# Mutations in an antibody Fv against an Azospirillum nucleotidyltransferase domain-containing protein

The starting design is an antibody Fv modelled against a nucleotidyltransferase domain-containing protein from Azospirillum, where it sits across an acidic helix and the loop that follows. All structures and binding effects described here are inferred by computation, not observed in experiments.

Target sequence: MMNEVRLRALDTVKRTVFDRLAGHPARVYLFGSRARGDAGQRSGIDVAIEPPEPRQPGLIALIDEDLEESTVPYFVDVVDLSTAGSKLRDAVKRESVEWHPPKAPEDPRPVSRA

Starting design: VH: QVQLQESGPGLVKPSETLSLTCTVSGFSISHRLWHWVRQAPGKGLEWLGVIFGEEFTYYNTPFTSRLTISVDTSKNQFSLKLSSVTAADTAVYYCARGTRTRPEHWGQGTLVTVSS VL: EIVLTQSPDFQSVTPKEKVTITCRASQSISQELHWYQQKPDQSPKLLIKHASKLVSGIPSRFSGSGSGTDFTLTINSLEAEDAATYYCQQFGTGDLTFGQGTKLEIK

In silico complex, binder last:
């Protein structure tokens, strides 16, 4: 069961990650105990990223920095799947929830589709 | 501009509960991390804990049995309670806004003396 | 529990001198360390974040370096206003902990 603070924190992490990734065709996964919804009070949030090709040097490090400077109260681990071993890649496939970019901030124009 | 002000009794008797309030001005306490840090006279800094919202708290390990941090959003305040105090708890107590990695914007601090 | 040990505890220094303060962690913390300055009767002020990143508004004579267990704060040309106590602070685990402090005084 997930409380409001945890839900807001996960949303903040998602927005922070995708804000940095804007314009890059990367895939992002929430995995580990957070994906199962059984994490403890200060337990980390584990995020795995399949970054775009060609590789963007420093992109993952910038995401780490953005998350460390955010208002998220939980520790966040960011894993670069492009350098991960096969065991970790398989675990992410088995136990993750894929995240998709949140909607862009509302434009003053009328909303045209869902 | 954030302003933080610690308040509470400056003198507390041993074995009693030390109670302090931090009043936040110029910024809502909702959706931010709020820390307590103390400094014994002539000594170094000691982090006590952090609160986010009304439900998330994390206390430094030595204090987990004695420390409670809480929030009153209607008053834009957060508070510290430290039970069973001794002379070793005499310190200047600071409240601060920060991130999960650090306190960043500090109050002026308030001295609390534990003495009979 | 991570213990941060600073060296020296105290140093008497001359203006324009290069000053080096060290912080040693009891276990590896990567670059998860900040440095603070605390002048007499003031609250602490952040100088360096993530071991080496200078905070906006802090003079460029301050720099930080290190990773793992050994970290250094350097003041390249000491000014009289730099007389203060300096603290390292780790965030590599759940607890935030500070070193015991290094006090710099002007000769």
């Amino acid at each position: 069961m997930m409380n409001e603070v945890r839900l807001r924190a996960l949303d903040t992490v998602k927005r922070t990650v995708f804000d940095r990734l804007a314009g890059h065709p990367a895939r992002v996964y929430l995995f580990g105990s957070r994906a199962r919804g059984d994490a403890g009070q200060r337990s980390g949030i584990d995020v795995a990223i399949e970054p775009p090709e060609p590789r963007q040097p420093g992109l993952i490090a910038l995401i780490d920095e953005d998350l460390e400077e955010s208002t998220v109260p939980y520790f966040v681990d960011v894993v670069d799947l492009s350098t991960a071993g096969s065991k970790l890649r398989d675990a992410v496939k088995r136990e993750s929830v894929e995240w998709h970019p949140p909607k862009a901030p509302e434009d003053p124009r009328p909303v045209s589709r869902a | 501009q954030v302003q933080l002000q610690e308040s509470g009794p400056g003198l507390v008797k041993p074995s009693e509960t030390l109670s302090l309030t931090c009043t936040v001005s110029g910024f809502s306490i909702s959706h931010r991390l709020w820390h307590w840090v103390r400094q014994a006279p002539g000594k170094g800094l000691e982090w006590l804990g952090v609160i986010f919202g009304e439900e998330f708290t994390y206390y430094n390990t030595p204090f987990t049995s004695r420390l409670t941090i809480s929030v009153d959003t209607s008053k834009n305040q957060f508070s510290l309670k430290l039970s069973s105090v001794t002379a070793a708890d005499t310190a200047v107590y600071y409240c601060a806004r920060g991130t999960r990695t650090r306190p960043e914007h500090w109050g002026q601090g308030t001295l609390v003396t534990v003495s009979s | 529990e991570i213990v941060l040990t600073q060296s020296p505890d105290f140093q008497s220094v001359t203006p324009k001198e290069k000053v080096t303060i060290t912080c040693r962690a009891s276990q590896s913390i990567s670059q998860e360390l900040h440095w603070y300055q605390q002048k007499p009767d003031q609250s602490p002020k952040l100088l360096i974040k993530h071991a080496s990143k200078l905070v906006s508004g802090i003079p460029s004579r301050f720099s930080g370096s290190g990773s793992g267990t050994d970290f250094t704060l350097t003041i390249n040309s000491l000014e009289a206003e730099d007389a203060a106590t300096y603290y390292c602070q780790q965030f590599g685990t759940g607890d935030l902990t500070f070193g015991q402090g290094t006090k710099l005084e002007i000769k």

Binder residues are marked HC (heavy chain) or LC (light chain) and numbered sequentially along each chain. Residues without a chain label belong to the target.

HC R32, HC L33, HC F52 and HC F56 cover the target loop around T71, P73 and Y74, while HC R100 hydrogen-bonds to the backbone of L67 and Y74. Along the helix, HC R102 and LC K49 form salt bridges with E69, and LC K53 pairs with E65. Each step is compared with the current lead, initially this design.

## Step 1: HC T99D

If the binder undergoes HC T99D, its complex with the target is predicted to form less readily. This CDR-H3 threonine grazes E68, E69 and S70, and the variant cannot be placed reliably. An aspartate beside two glutamates is probably repelled. The mutation is dropped.

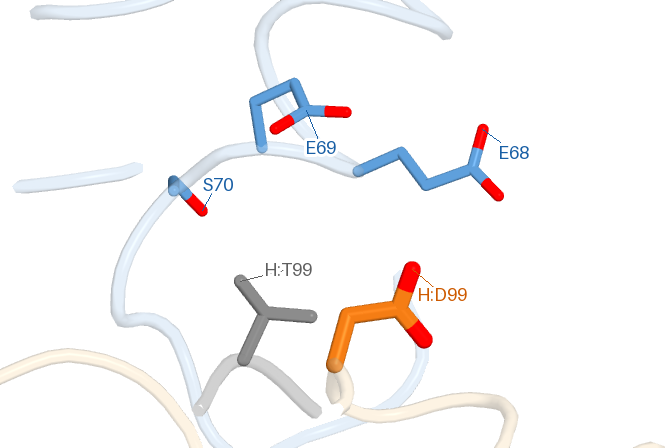
HC T99D near target E68, E69 and S70, with the old side chain in gray, the new one in orange and target residues in blue. Dashes in these pictures mark polar contacts in a single prediction; the text follows the consensus of the predictions, so the two can differ.

## Step 2: HC R102Y

The binder carrying HC R102Y underperforms the current lead in predicted binding. The CDR-H3 arginine forms a salt bridge with E69 that a neutral tyrosine cannot reproduce. This loss is a likely cause, although the variant's placement is uncertain. Arginine stays.

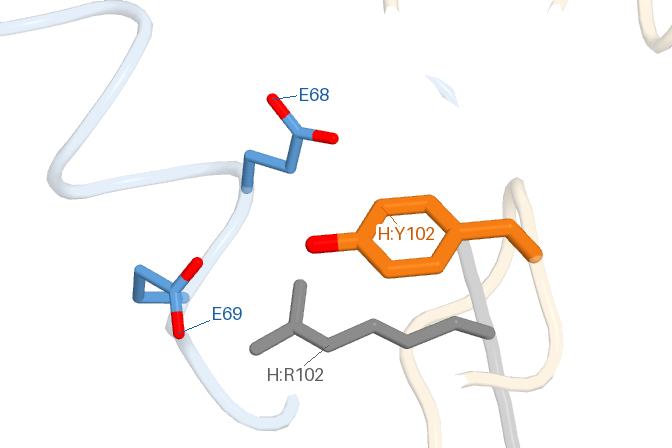
HC R102Y beside target E68 and E69.

## Step 3: HC E55K

HC E55K, within CDR-H2, is expected to disfavor binding. The glutamate residue has a backbone hydrogen bond with Q41, and the lysine variant yields no dependable model of the complex. A backbone bond does not readily explain a side-chain preference, so the cause remains open. The current lead stands.

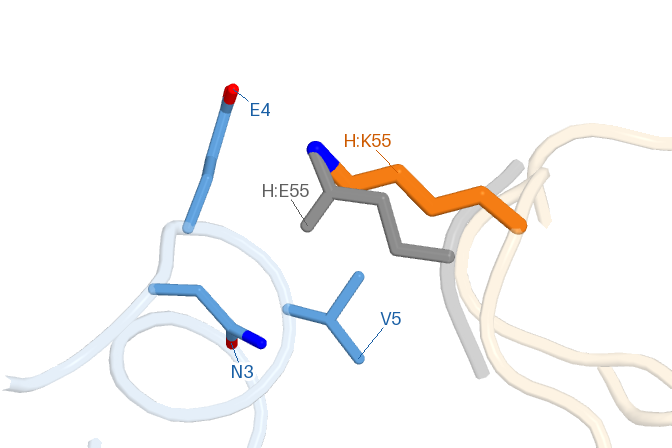
HC E55K laid onto the earlier design's pose, with target N3, E4 and V5.

## Step 4: HC H31E

With HC H31E, the complex is predicted to form about as readily. The CDR-H1 histidine rests against R8 and hydrogen-bonds to it, whereas glutamate only brushes T71. Elsewhere, a backbone bond between HC T57 and R42 appears as that between HC E55 and Q41 disappears. The histidine's contacts seem dispensable, but the mutation is not adopted at this step.

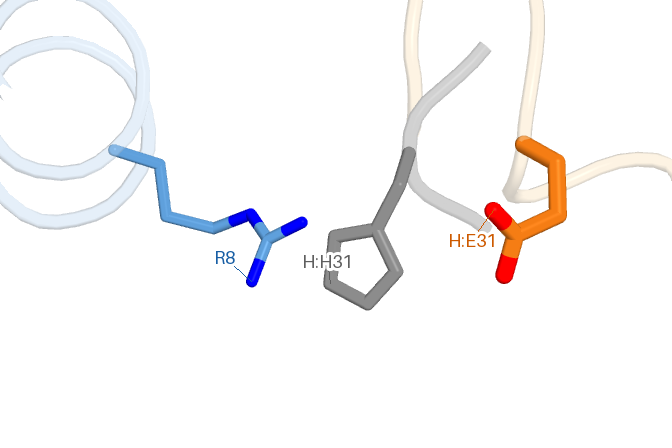
HC H31E beside target R8.

## Step 5: HC L33T

The HC L33T variant falls short of the current lead in computed binding. Leucine in CDR-H1 lies against T71 and P73, and no trustworthy placement emerges with threonine. The shorter, more polar side chain probably covers the proline ring less well. Leucine is retained.

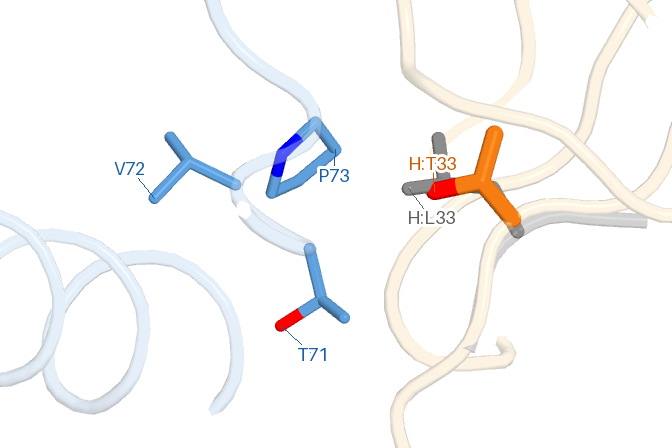
HC L33T laid onto the earlier design's pose, with target T71, V72 and P73.

## Step 6: HC E55G

HC E55G is predicted to disfavor binding. The variant's position on the target is unresolved, as is the fate of the backbone bond with Q41. Since lysine also fares worse, the glutamate may contribute through its charge or by shaping CDR-H2. It stays in place.

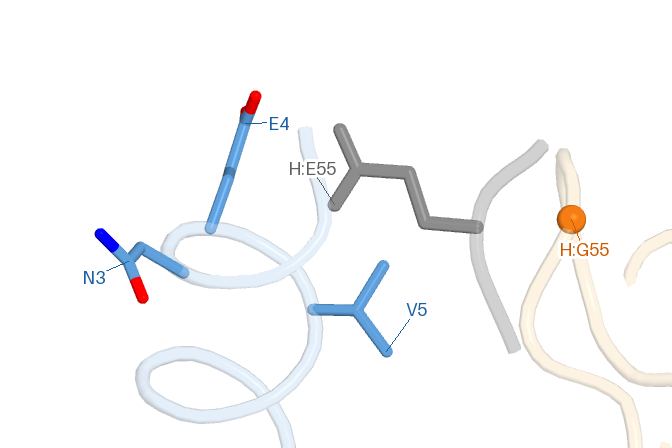
HC E55G near target N3, E4 and V5.

## Step 7: HC F56S

If the binder takes HC F56S, the complex is expected to form less readily. The CDR-H2 ring nestles against R42, P73 and Y74, while the serine variant has no well-defined fit. A small hydroxyl side chain presumably cannot replace that broad surface. Phenylalanine is kept.

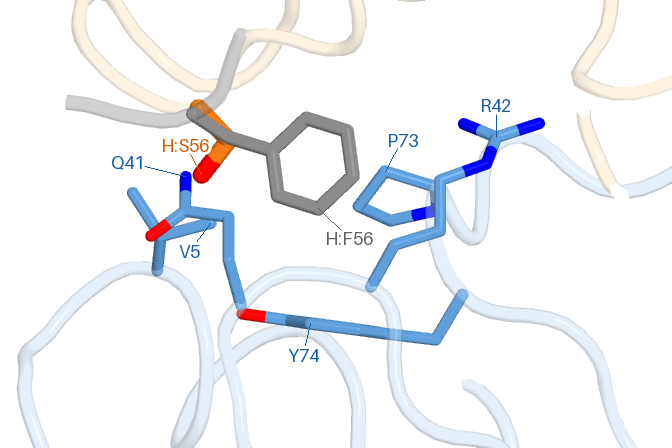
HC F56S laid onto the earlier design's pose, with target V5, Q41, R42, P73 and Y74.

## Step 8: LC G94E

The binder carrying LC G94E far outperforms the current lead in predicted binding. Glycine in CDR-L3 only skims R42 and F75. Glutamate settles against F75, and HC T57 gains a backbone hydrogen bond with R42. The new side chain's methylene groups may supply a surface for the aromatic ring, and replacing glycine may also steady the loop. This variant becomes the current lead.

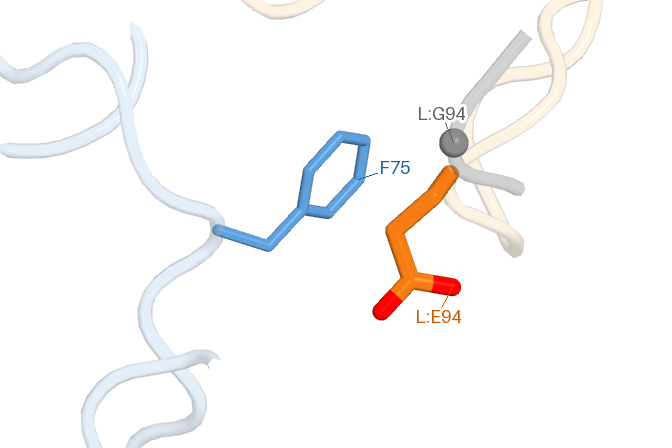
LC G94E beside target F75.

## Step 9: LC E32K

LC E32K, within CDR-L1, favors binding in the model. The glutamate, close to E68 in the starting design, has no persistent contact in the current lead, and lysine touches E68 only lightly. HC R100 gains a hydrogen bond to the P73 backbone, and LC K49 fits against E69. A positive charge plausibly suits the acidic helix better. The mutation is carried forward.

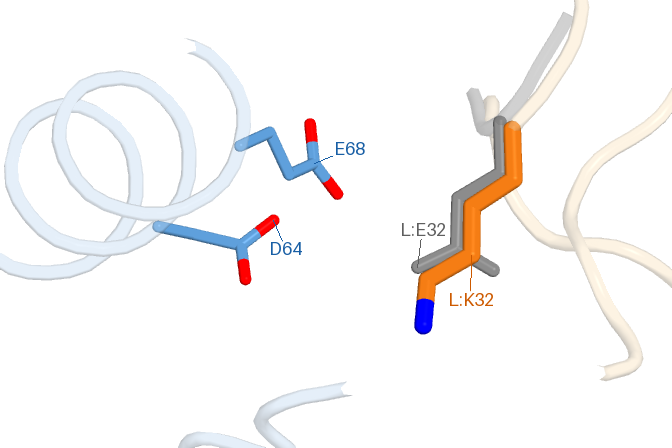
LC E32K near target D64 and E68.

## Step 10: LC G92Y

With LC G92Y, the complex is expected to form about as readily. The CDR-L3 glycine makes no lasting contact, and tyrosine just reaches F75. LC K32 gains salt bridges with D64 and E68, and LC H50 meets E65, yet these contacts bring no clear advantage. The current lead is unchanged.

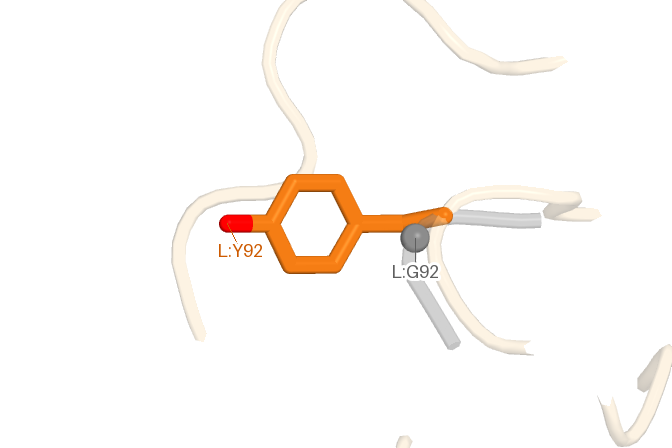
LC G92Y, with no target residue close enough to be drawn.

## Step 11: HC F52Y

The HC F52Y variant roughly matches the current lead in computed binding. Either ring at this CDR-H2 position lies against V5 and P73, although LC K49 loses its close fit with E69 in the variant. The added hydroxyl appears tolerated without being useful, and phenylalanine remains.

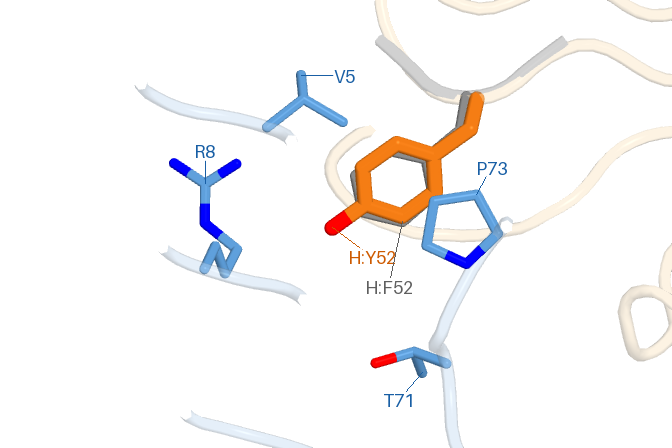
HC F52Y among target V5, R8, T71 and P73.

## Step 12: LC L96D

LC L96D, within CDR-L3, has an approximately neutral influence on predicted binding. Leucine brushes F75, whereas aspartate has no consistent partner. HC T101 gains contacts with E68 and F75, but HC R32, HC R100 and LC H50 lose contacts, and HC E104 approaches the like-charged E69. These shifts may offset one another. The mutation is not kept.

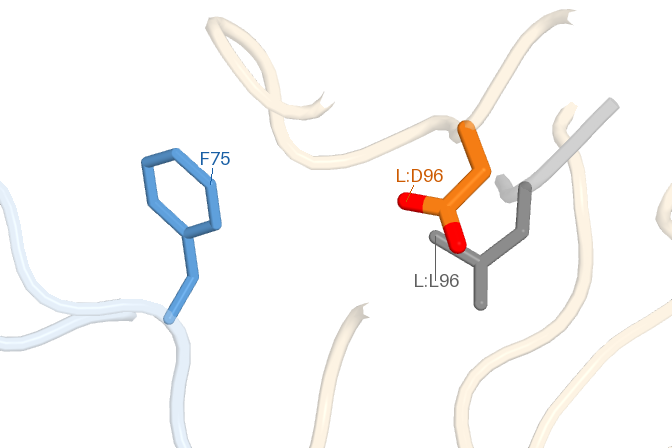
LC L96D near target F75.

## Step 13: HC R102P

If the binder undergoes HC R102P, the complex is predicted to form far less readily. The salt bridge with E69 disappears, and proline makes no stable contact. Despite gains at HC T101 and LC H50, contacts of HC R32 with T71, HC F52 with V5 and LC K49 with E69 are lost. As with tyrosine, the missing charge probably matters, and proline may also distort CDR-H3. Arginine stays.

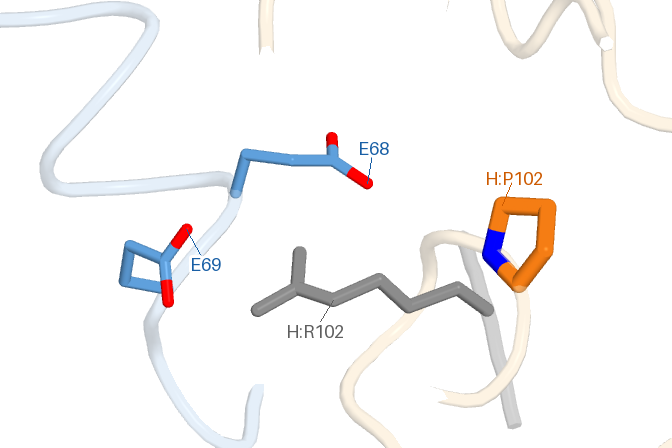
HC R102P beside target E68 and E69.

## Step 14: HC R100I

The binder carrying HC R100I underperforms the current lead in modelled binding. Arginine lies along P73 and F75 and hydrogen-bonds to the P73 backbone. Isoleucine contacts P73, Y74 and F75 without that bond, and HC L33 loses its contact with T71. Nonpolar contact alone seems insufficient here, so the mutation is dropped.

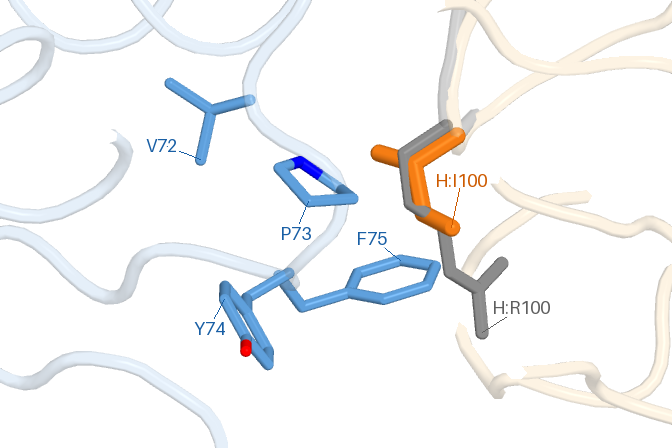
HC R100I with target V72, P73, Y74 and F75.

## Step 15: LC T93R

LC T93R, within CDR-L3, is expected to have little influence on binding. Both side chains merely graze F75, which suggests a peripheral position. HC H31 regains its hydrogen bond to R8 without evident benefit. The current lead stands.

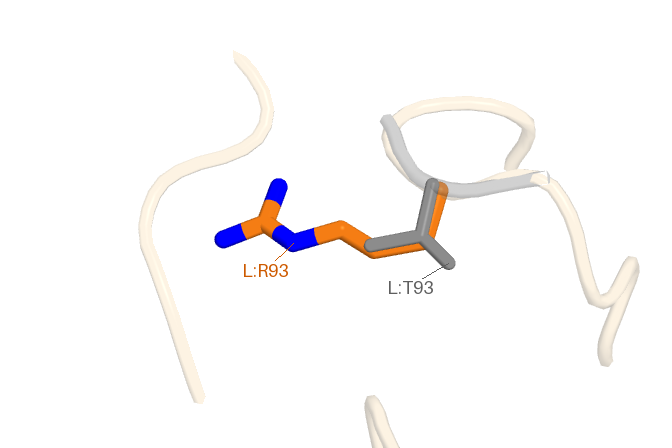
LC T93R, with no target residue near enough to be shown.

## Step 16: HC H31E and LC F91G

With HC H31E and LC F91G together, the complex is predicted to form more readily. HC H31 lightly touches R8 and T71, and its replacement brushes only T71. LC F91 presses against E68 and F75, which glycine scarcely reaches. In CDR-H3, HC T99 gains contact with E68, HC R100 with Y74 and HC T101 with F75, while LC H50 loses its hydrogen bond to E68.

Removing the ring may give CDR-H3 room to settle. However, HC H31E alone is neutral only as tested on the starting design, and LC F91G is untested alone, so neither can take the credit. Both are carried forward.

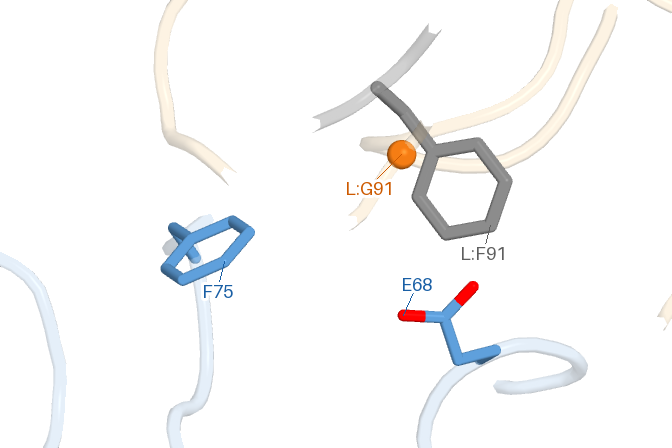
LC F91G beside target E68 and F75.

## Step 17: LC G92Y

In this new background, the LC G92Y variant roughly matches the current lead in predicted binding. Glycine and tyrosine both skim F75. HC T99 loses its contacts with E68, and HC R100 its contact with Y74, at no clear cost, which cautions against attributing the previous gain to those contacts alone. Glycine is retained.

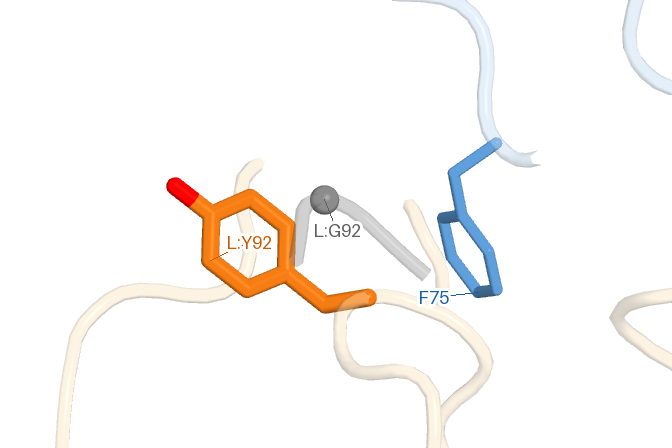
LC G92Y near target F75.

## The design with HC H31E, LC E32K, LC F91G and LC G94E

The variant from step 16 ranks best overall. Its predicted binding is far better than that of the starting design, and its interface is modelled with confidence.

Final design: VH: QVQLQESGPGLVKPSETLSLTCTVSGFSISERLWHWVRQAPGKGLEWLGVIFGEEFTYYNTPFTSRLTISVDTSKNQFSLKLSSVTAADTAVYYCARGTRTRPEHWGQGTLVTVSS VL: EIVLTQSPDFQSVTPKEKVTITCRASQSISQKLHWYQQKPDQSPKLLIKHASKLVSGIPSRFSGSGSGTDFTLTINSLEAEDAATYYCQQGGTEDLTFGQGTKLEIK

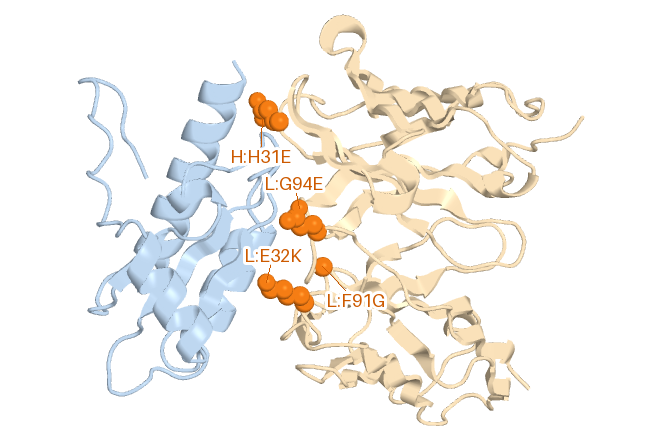
The whole final complex, with the target in pale blue, the binder in pale orange and side chains that differ from the start as orange spheres.

## What the target wants from a binder

Along the acidic helix, the predictions favor positive side chains: HC R102 and LC K49 at E69, LC K53 at E65, and LC K32 at D64. Mutations support this preference at HC R102 and LC K32, while the other two rest on modelled contacts alone.

Over the loop from T71 to F75, they favor nonpolar bulk at HC L33 and HC F56, and accept phenylalanine or tyrosine at HC 52. Arginine at HC 100 adds a hydrogen bond to the target backbone, and glutamate at LC 94 reaches F75. Glutamate is also preferred at HC 55, and glycine at LC 91 is favored in combination with glutamate at HC 31.

The changes to avoid are an acid at HC 99, loss of arginine at HC 100 or HC 102 (especially to proline at the latter), and small polar residues at HC 33 or HC 56. The substitutions tried at LC 92, LC 93 and LC 96 offer no clear predicted gain.